The surface this nanobody is modelled to cover lies on a RapZ C-terminal domain-containing protein from Streptomyces. It is mostly helical, with a short loop, and mixes charged side chains with nonpolar ones. Nothing here is measured experimentally: all structures and effects on binding are computed predictions.

Target sequence: MTTITITSFGTGHADAPQSANPVVVDTQPLRNPPEDPAVRARMTQMTGLDRDVAFYVMTTPGAERLVEDALLAVYDRLITQPDTDIDVHVSCTGGRHRSVAVSEELASRLRALDAVTADVQVVHRHIDRPILPSTREGNA

Starting nanobody (VHH), 112 residues: EVQLVESGGGLVQAGGSLRLSCVASGIIIRLYAMAWYRQPPGNERDWVATIWRDSTKYADSVKGRFTVSRDNAKNTLYLQMNSLEPEDTATYYCWDNRDEIWGQGTLVTVSS

Predicted starting complex, target first:
Amino acid sequence: MTTITITSFGTGHADAPQSANPVVVDTQPLRNPPEDPAVRARMTQMTGLDRDVAFYVMTTPGAERLVEDALLAVYDRLITQPDTDIDVHVSCTGGRHRSVAVSEELASRLRALDAVTADVQVVHRHIDRPILPSTREGNA
Amino acid sequence: EVQLVESGGGLVQAGGSLRLSCVASGIIIRLYAMAWYRQPPGNERDWVATIWRDSTKYADSVKGRFTVSRDNAKNTLYLQMNSLEPEDTATYYCWDNRDEIWGQGTLVTVSS
Repeated sequence: MTTITITSFGTGHADAPQSANPVVVDTQPLRNPPEDPAVRARMTQMTGLDRDVAFYVMTTPGAERLVEDALLAVYDRLITQPDTDIDVHVSCTGGRHRSVAVSEELASRLRALDAVTADVQVVHRHIDRPILPSTREGNA
Repeated sequence: EVQLVESGGGLVQAGGSLRLSCVASGIIIRLYAMAWYRQPPGNERDWVATIWRDSTKYADSVKGRFTVSRDNAKNTLYLQMNSLEPEDTATYYCWDNRDEIWGQGTLVTVSS
């Protein structure tokens, strides 16, 4: 049985996940916390596991397409390389918001597909790291 | 081909209720974020409500009065509008966040 390991991480940290041939998902284009300072302050202290953060991320224009493209890439690997485990690397700058939310959504959609018999595992590599300084809405 | 067809609009007295429907084809609405927007006469289109998975969010002007929901078996998005005010008069549009498309709209007129 194929194992699909989805690893979220922050490109602002030095210890990115390593794999020979990962499916790469860059969530940097998705929006960071809102411009309202009070809302941003609250969401910055949360992670992409929080329903409000996930809602904000997944209702961003382009988020659905990004997740669907990742799904298709994983599904293609399952068909063309059925005996090879799959590593999916999902990134944003901080590794706490966008990449976490997208990783959880991707896993949820993979587990819901009846045709997918793979074991889906999710690892949030940087979710417990300190929040990186934000200068241009690039942290998550 | 994704299509969104809104219905249920009409003329209603202030304080009344209406339920709008948006029947979708070409997309399974359970999987994606769906929203309602409205365009008052002579104004820009305003966000009303969004549903994603089982979570909902509302514009402040409609909180407590409007409820967005969906019937996955009928692939239909709903907007239950209660305690209607003249300021709710608008053309209401269904929005598919995946494809970034609108329906044709359904007119709601709330009279004093």

Residues are numbered sequentially along each chain, not by an antibody scheme. Each mutant is made from, and compared with, the best design so far, called the incumbent. Changes are always in the binder, and CDR1, CDR2 and CDR3 are its binding loops. The first incumbent is the starting design, which cannot be placed reliably on the target.

## Mutant 1

R53L replaces a positively charged CDR2 arginine, whose partners are undetermined, with nonpolar leucine. Predicted binding is reduced. The mutant has no reliable placement either, so a role for the lost charge is only a possibility.

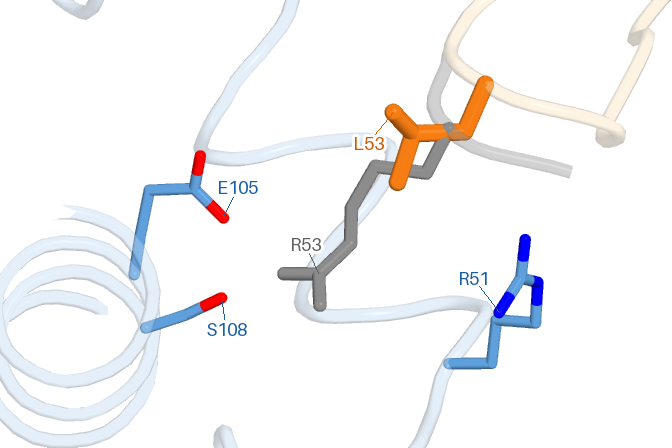
R53L near target R51, E105 and S108, with the old side chain gray, the new one orange and target residues blue. In every panel, a dashed line is a polar contact in that particular model; the description keeps to bonds found in a majority of the models.

## Mutant 2

W52Q exchanges a large CDR2 aromatic, also without assignable contacts, for a smaller polar amide. The change reduces predicted binding, and the pose stays uncertain. Glutamine offers much less nonpolar surface to bury, which may account for the loss.

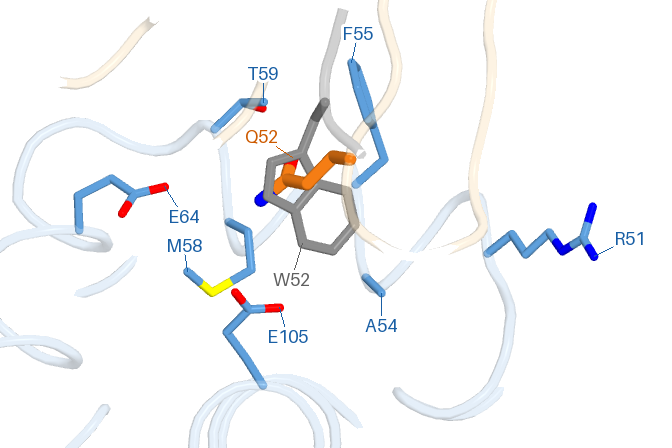
W52Q with target residues including A54, F55, M58 and E105.

## Mutant 3

A33V+R98A enlarges a small CDR1 side chain and removes a CDR3 charge, neither of which has an established partner. For this pair, predicted binding is reduced. No dependable pose emerges, and the two effects cannot be separated.

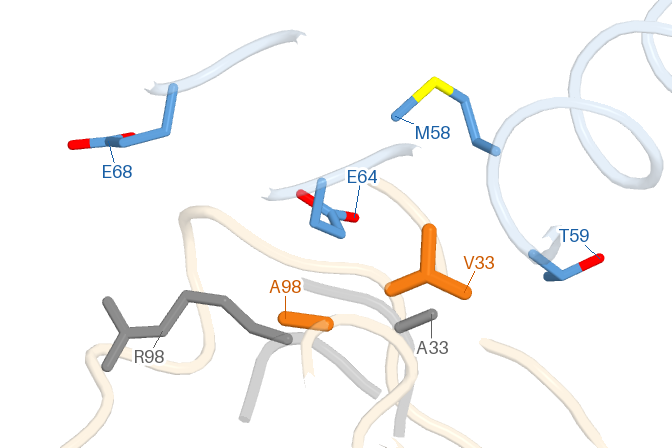
A33V+R98A with target M58, T59, E64 and E68.

## Mutant 4

K57Q makes a CDR2 lysine of unknown contacts neutral while keeping it polar. Predicted binding is reduced relative to the incumbent. Placement remains unresolved, though the result suggests that polarity alone does not substitute for lysine.

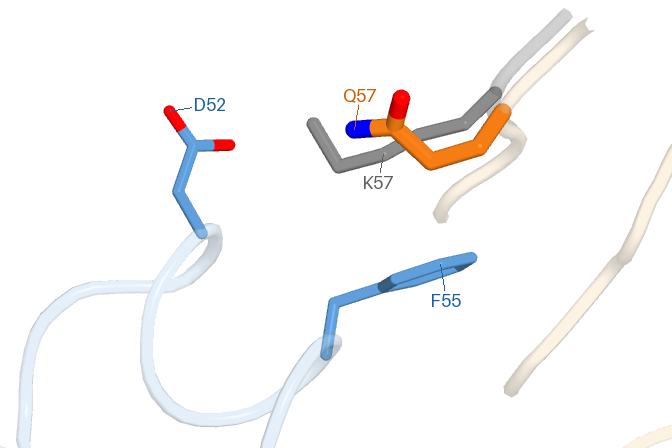
K57Q beside target D52 and F55.

## Mutant 5

D99S swaps a CDR3 aspartate, with no defined partner, for a small uncharged serine. This leaves predicted binding essentially unchanged, and the starting design is retained. The pose is still uncertain, but the negative charge appears dispensable in this background.

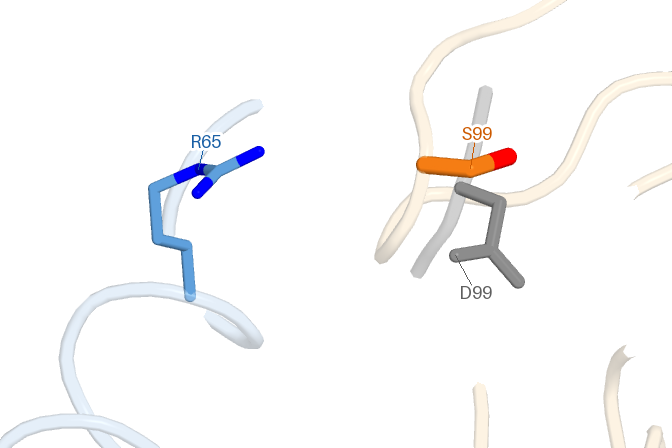
D99S beside target R65.

## Mutant 6

S55W+E100W puts tryptophan in place of a CDR2 serine and a CDR3 glutamate, both with unresolved contacts. Together they reduce predicted binding. The added aromatic surface yields no trustworthy pose, and either change could be responsible.

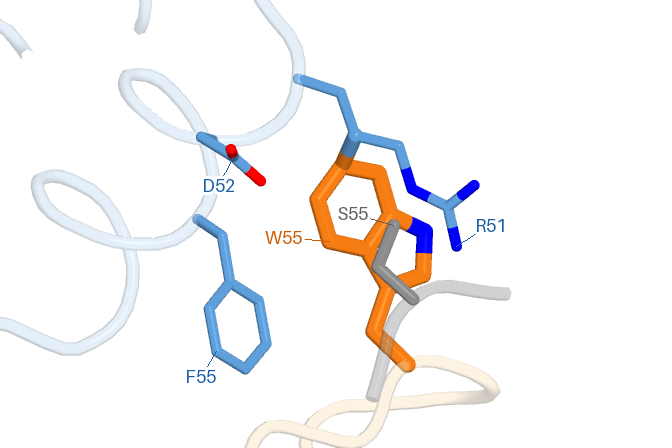
S55W with target R51, D52 and F55.

## Mutant 7

K57F returns to the CDR2 lysine, whose contacts remain unknown, and installs an aromatic ring. The result is reduced predicted binding, with placement still in doubt. Glutamine and phenylalanine both lack lysine's positive charge, a plausible common cause.

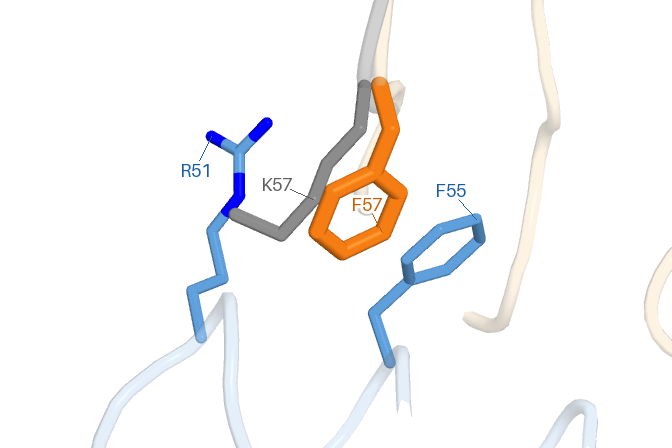
K57F near target R51 and F55, with the old binder laid onto the new pose.

## Mutant 8

S55R+K57Q moves a positive charge between two CDR2 positions that have no assigned partners. Predicted binding is reduced, and the model does not settle on a pose. K57Q is unfavorable alone, so the nearby arginine apparently fails to make up for it.

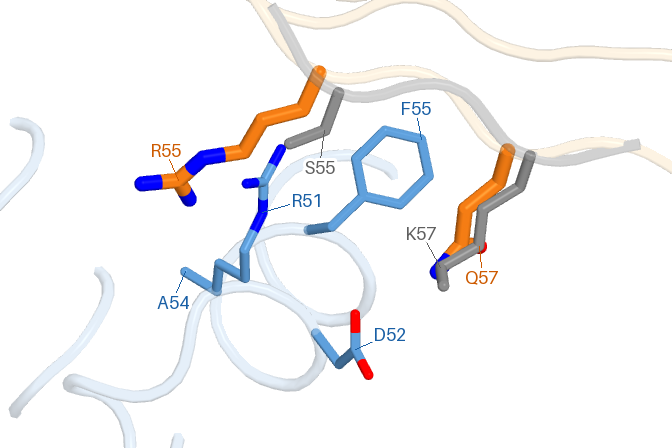
S55R+K57Q with target R51, D52, A54 and F55.

## Mutant 9

W52K+E100N turns the CDR2 tryptophan into lysine and neutralizes the CDR3 glutamate, neither residue having known contacts. With both changes, predicted binding is reduced. The pose is unreliable, and although removing the tryptophan echoes W52Q, E100N may also contribute.

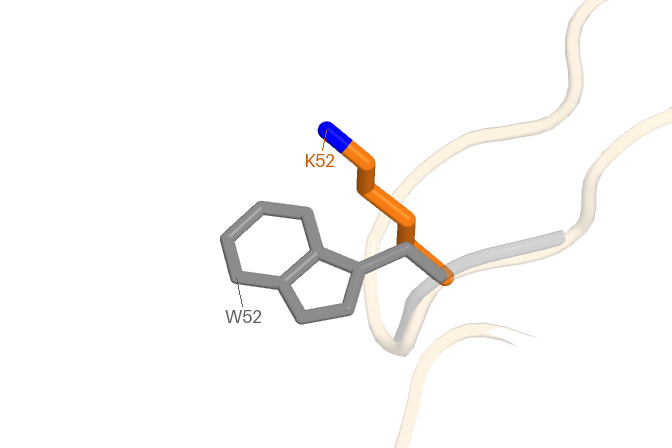
W52K, with the old binder laid onto the new pose and no target residue close enough to draw.

## Mutant 10

T50E+T56R replaces two CDR2 threonines, whose partners are undetermined, with longer side chains of opposite charge. Predicted binding is reduced, so the starting design remains the incumbent. Without a credible pose, no contact explains the result.

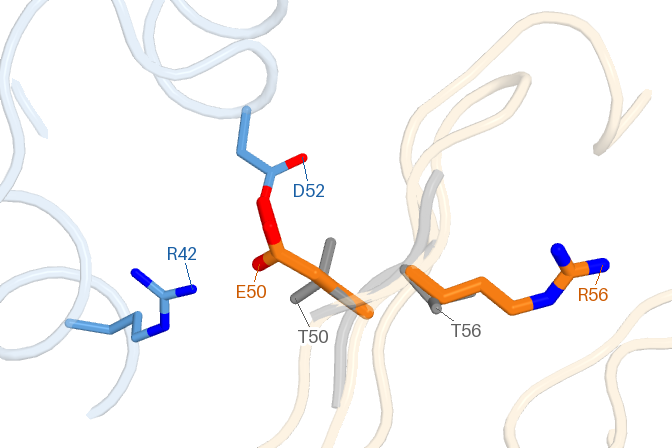
T50E+T56R near target R42 and D52, with the old binder laid onto the new pose.

## Mutant 11

Y32P substitutes proline for a CDR1 tyrosine with no established contacts. Predicted binding is improved, and this mutant becomes the incumbent.

The binder now takes a defined pose, with P32 resting against target E64. Proline restricts the backbone and may hold CDR1 in a shape that suits the surface. Removing the bulky tyrosine could also let the loop approach more closely.

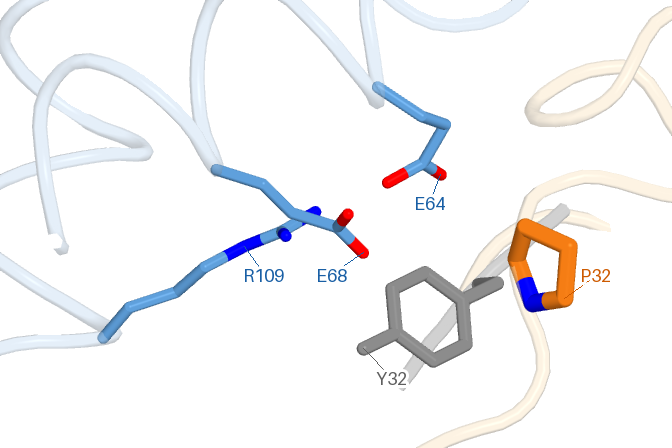
Y32P with target E64, E68 and R109.

## Mutant 12

L31Y places tyrosine at the neighboring CDR1 position, where leucine makes no persistent contact with the target. The change improves predicted binding and is carried forward with Y32P.

Y31 lies against target R109, while binder R30 loses its contact with that arginine. An aromatic ring suits arginine's flat charged group, whereas two arginines tend to repel, so the exchange probably helps. The gain comes despite the loss of a backbone hydrogen bond between binder A33 and target E64.

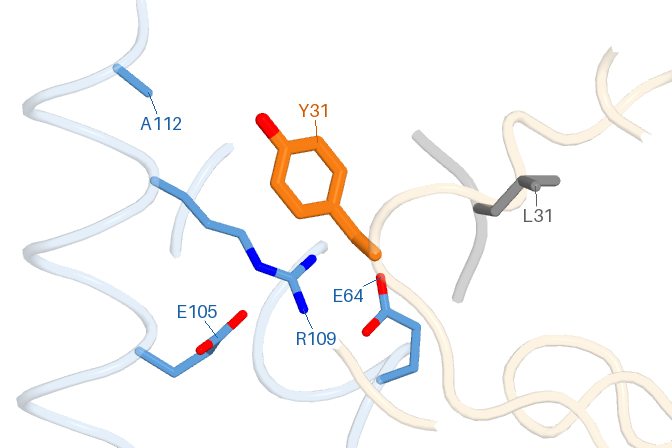
L31Y with target E64, E105, R109 and A112, the old binder laid onto the new pose.

## Mutant 13

D99E lengthens by one carbon the CDR3 aspartate, which in the incumbent forms a salt bridge with target R65. Predicted binding is reduced, and the change is dropped.

E99 only grazes R65, and binder N97 loses its hydrogen bond to the backbone of target T59. Since serine was tolerated here in the starting design, the cost may come less from the missing salt bridge than from a longer side chain disturbing the loop.

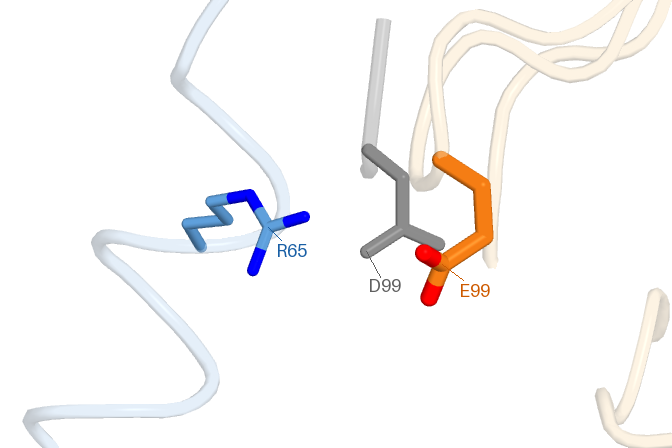
D99E beside target R65.

## Mutant 14

I51Q+N97Q alters a CDR2 isoleucine that has no stable target contact and a CDR3 asparagine that hydrogen-bonds to the backbone of target T59 and T60. With this pair, predicted binding is improved, and both changes enter the incumbent.

Binder Q51 makes only marginal contact with target F55. Q97 keeps the bond to T59, gives up the one to T60 and also packs against T59, while binder R98 gains contact with target R65. Closer packing along CDR3 is a possible reason, but neither change is tested alone.

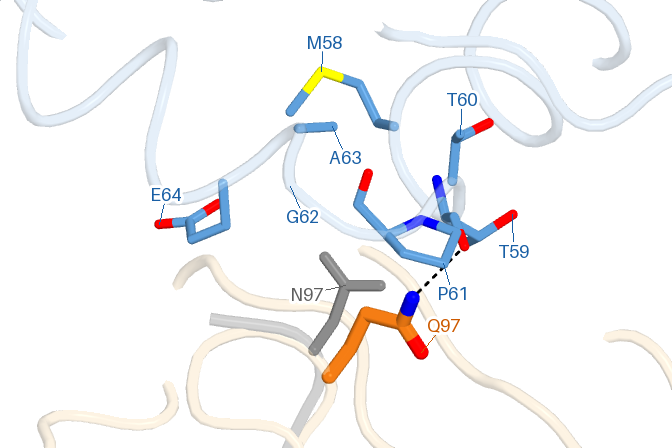
N97Q beside the target stretch from M58 to E64.

## Mutant 15

S55G removes the side chain of the CDR2 serine that sits against target F55. Predicted binding is sharply reduced, and the incumbent stands.

G55 holds no lasting contact, and the pose shifts. Binder T50 loses its packing against target T59, as does binder R98 against target R65. Glycine both removes a contact and frees the backbone, so a loosened CDR2 may unseat the wider interface.

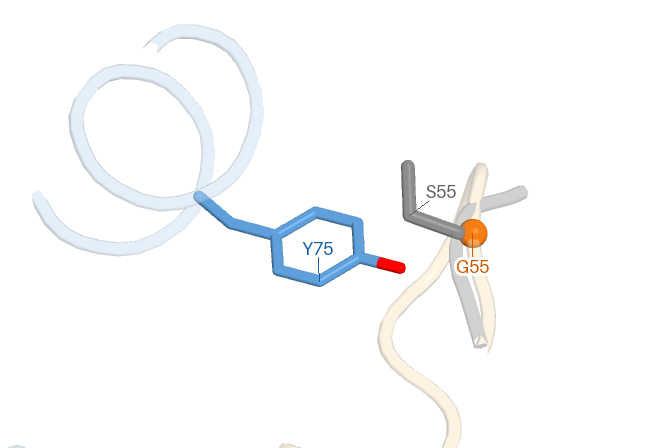
S55G near target Y75, with the old binder laid onto the new pose.

## Mutant 16

Q97N+D99S restores asparagine where glutamine packs against target T59 and bonds to its backbone, and removes the aspartate paired with target R65. Predicted binding is about unchanged, so neither change is kept.

N97 hydrogen-bonds to the backbone of target M58, T60 and G62 and packs against E64. S99 has no persistent partner, but binder E100 now meets target P61. These contacts may offset the lost salt bridge, or that bridge may contribute little.

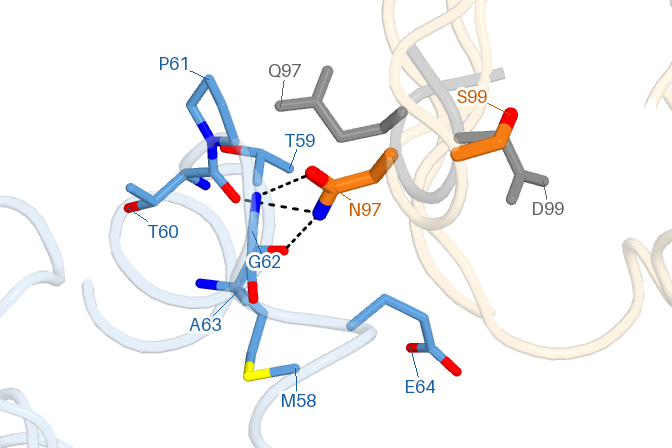
Q97N+D99S with the target stretch from M58 to E64.

## The resulting design

The best design overall is mutant 14, carrying L31Y+Y32P+I51Q+N97Q. Its predicted binding is greatly improved over the start, although the modelled interface is only moderately confident.

Final sequence: EVQLVESGGGLVQAGGSLRLSCVASGIIIRYPAMAWYRQPPGNERDWVATQWRDSTKYADSVKGRFTVSRDNAKNTLYLQMNSLEPEDTATYYCWDQRDEIWGQGTLVTVSS

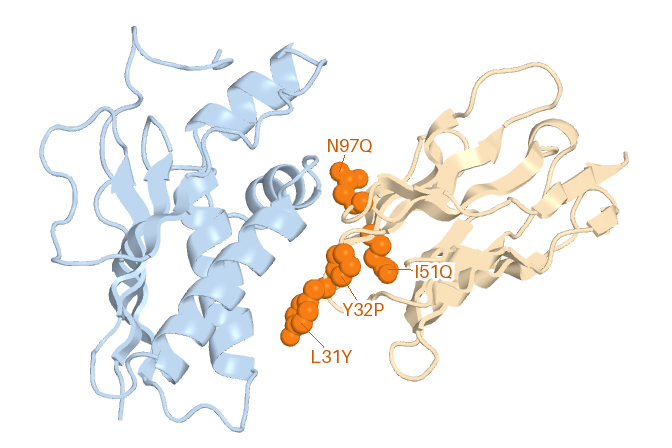
The whole final complex, with the target pale blue, the binder pale orange and side chains that differ from the start as orange spheres.

## What the target favors

The predictions favor nonpolar packing on the target patch formed by A54, F55, M58 and T59. Binder W52 covers the first three and also reaches E105, which argues for a large aromatic there. Small residues fill in around it: A33 against T59, T50 against F55 and T59, and S55 against F55.

Around this patch, the models favor complementary charge. Binder K57 forms a salt bridge with target D52 and lies against F55, while binder R53 pairs with E105 and hydrogen-bonds to S108. Binder R98 pairs with target E68 and packs against E64 and R65, though it is never changed alone. R53 and R98 also sit near like charges, target R109 and R65 respectively.

The clearest single gains in predicted binding come from CDR1: proline at position 32 against target E64, and tyrosine at 31 against target R109. In CDR3, either amide at 97 can hydrogen-bond to the target backbone around T59. D99 pairs with target R65 but appears replaceable by serine, and the contribution of Q51 is unresolved.

The predictions most strongly disfavor glycine at binder position 55, and they also disfavor glutamate at 99. They further argue against removing the aromatic at 52 or the positive charges at 53 and 57, although that evidence comes from designs without a reliable pose.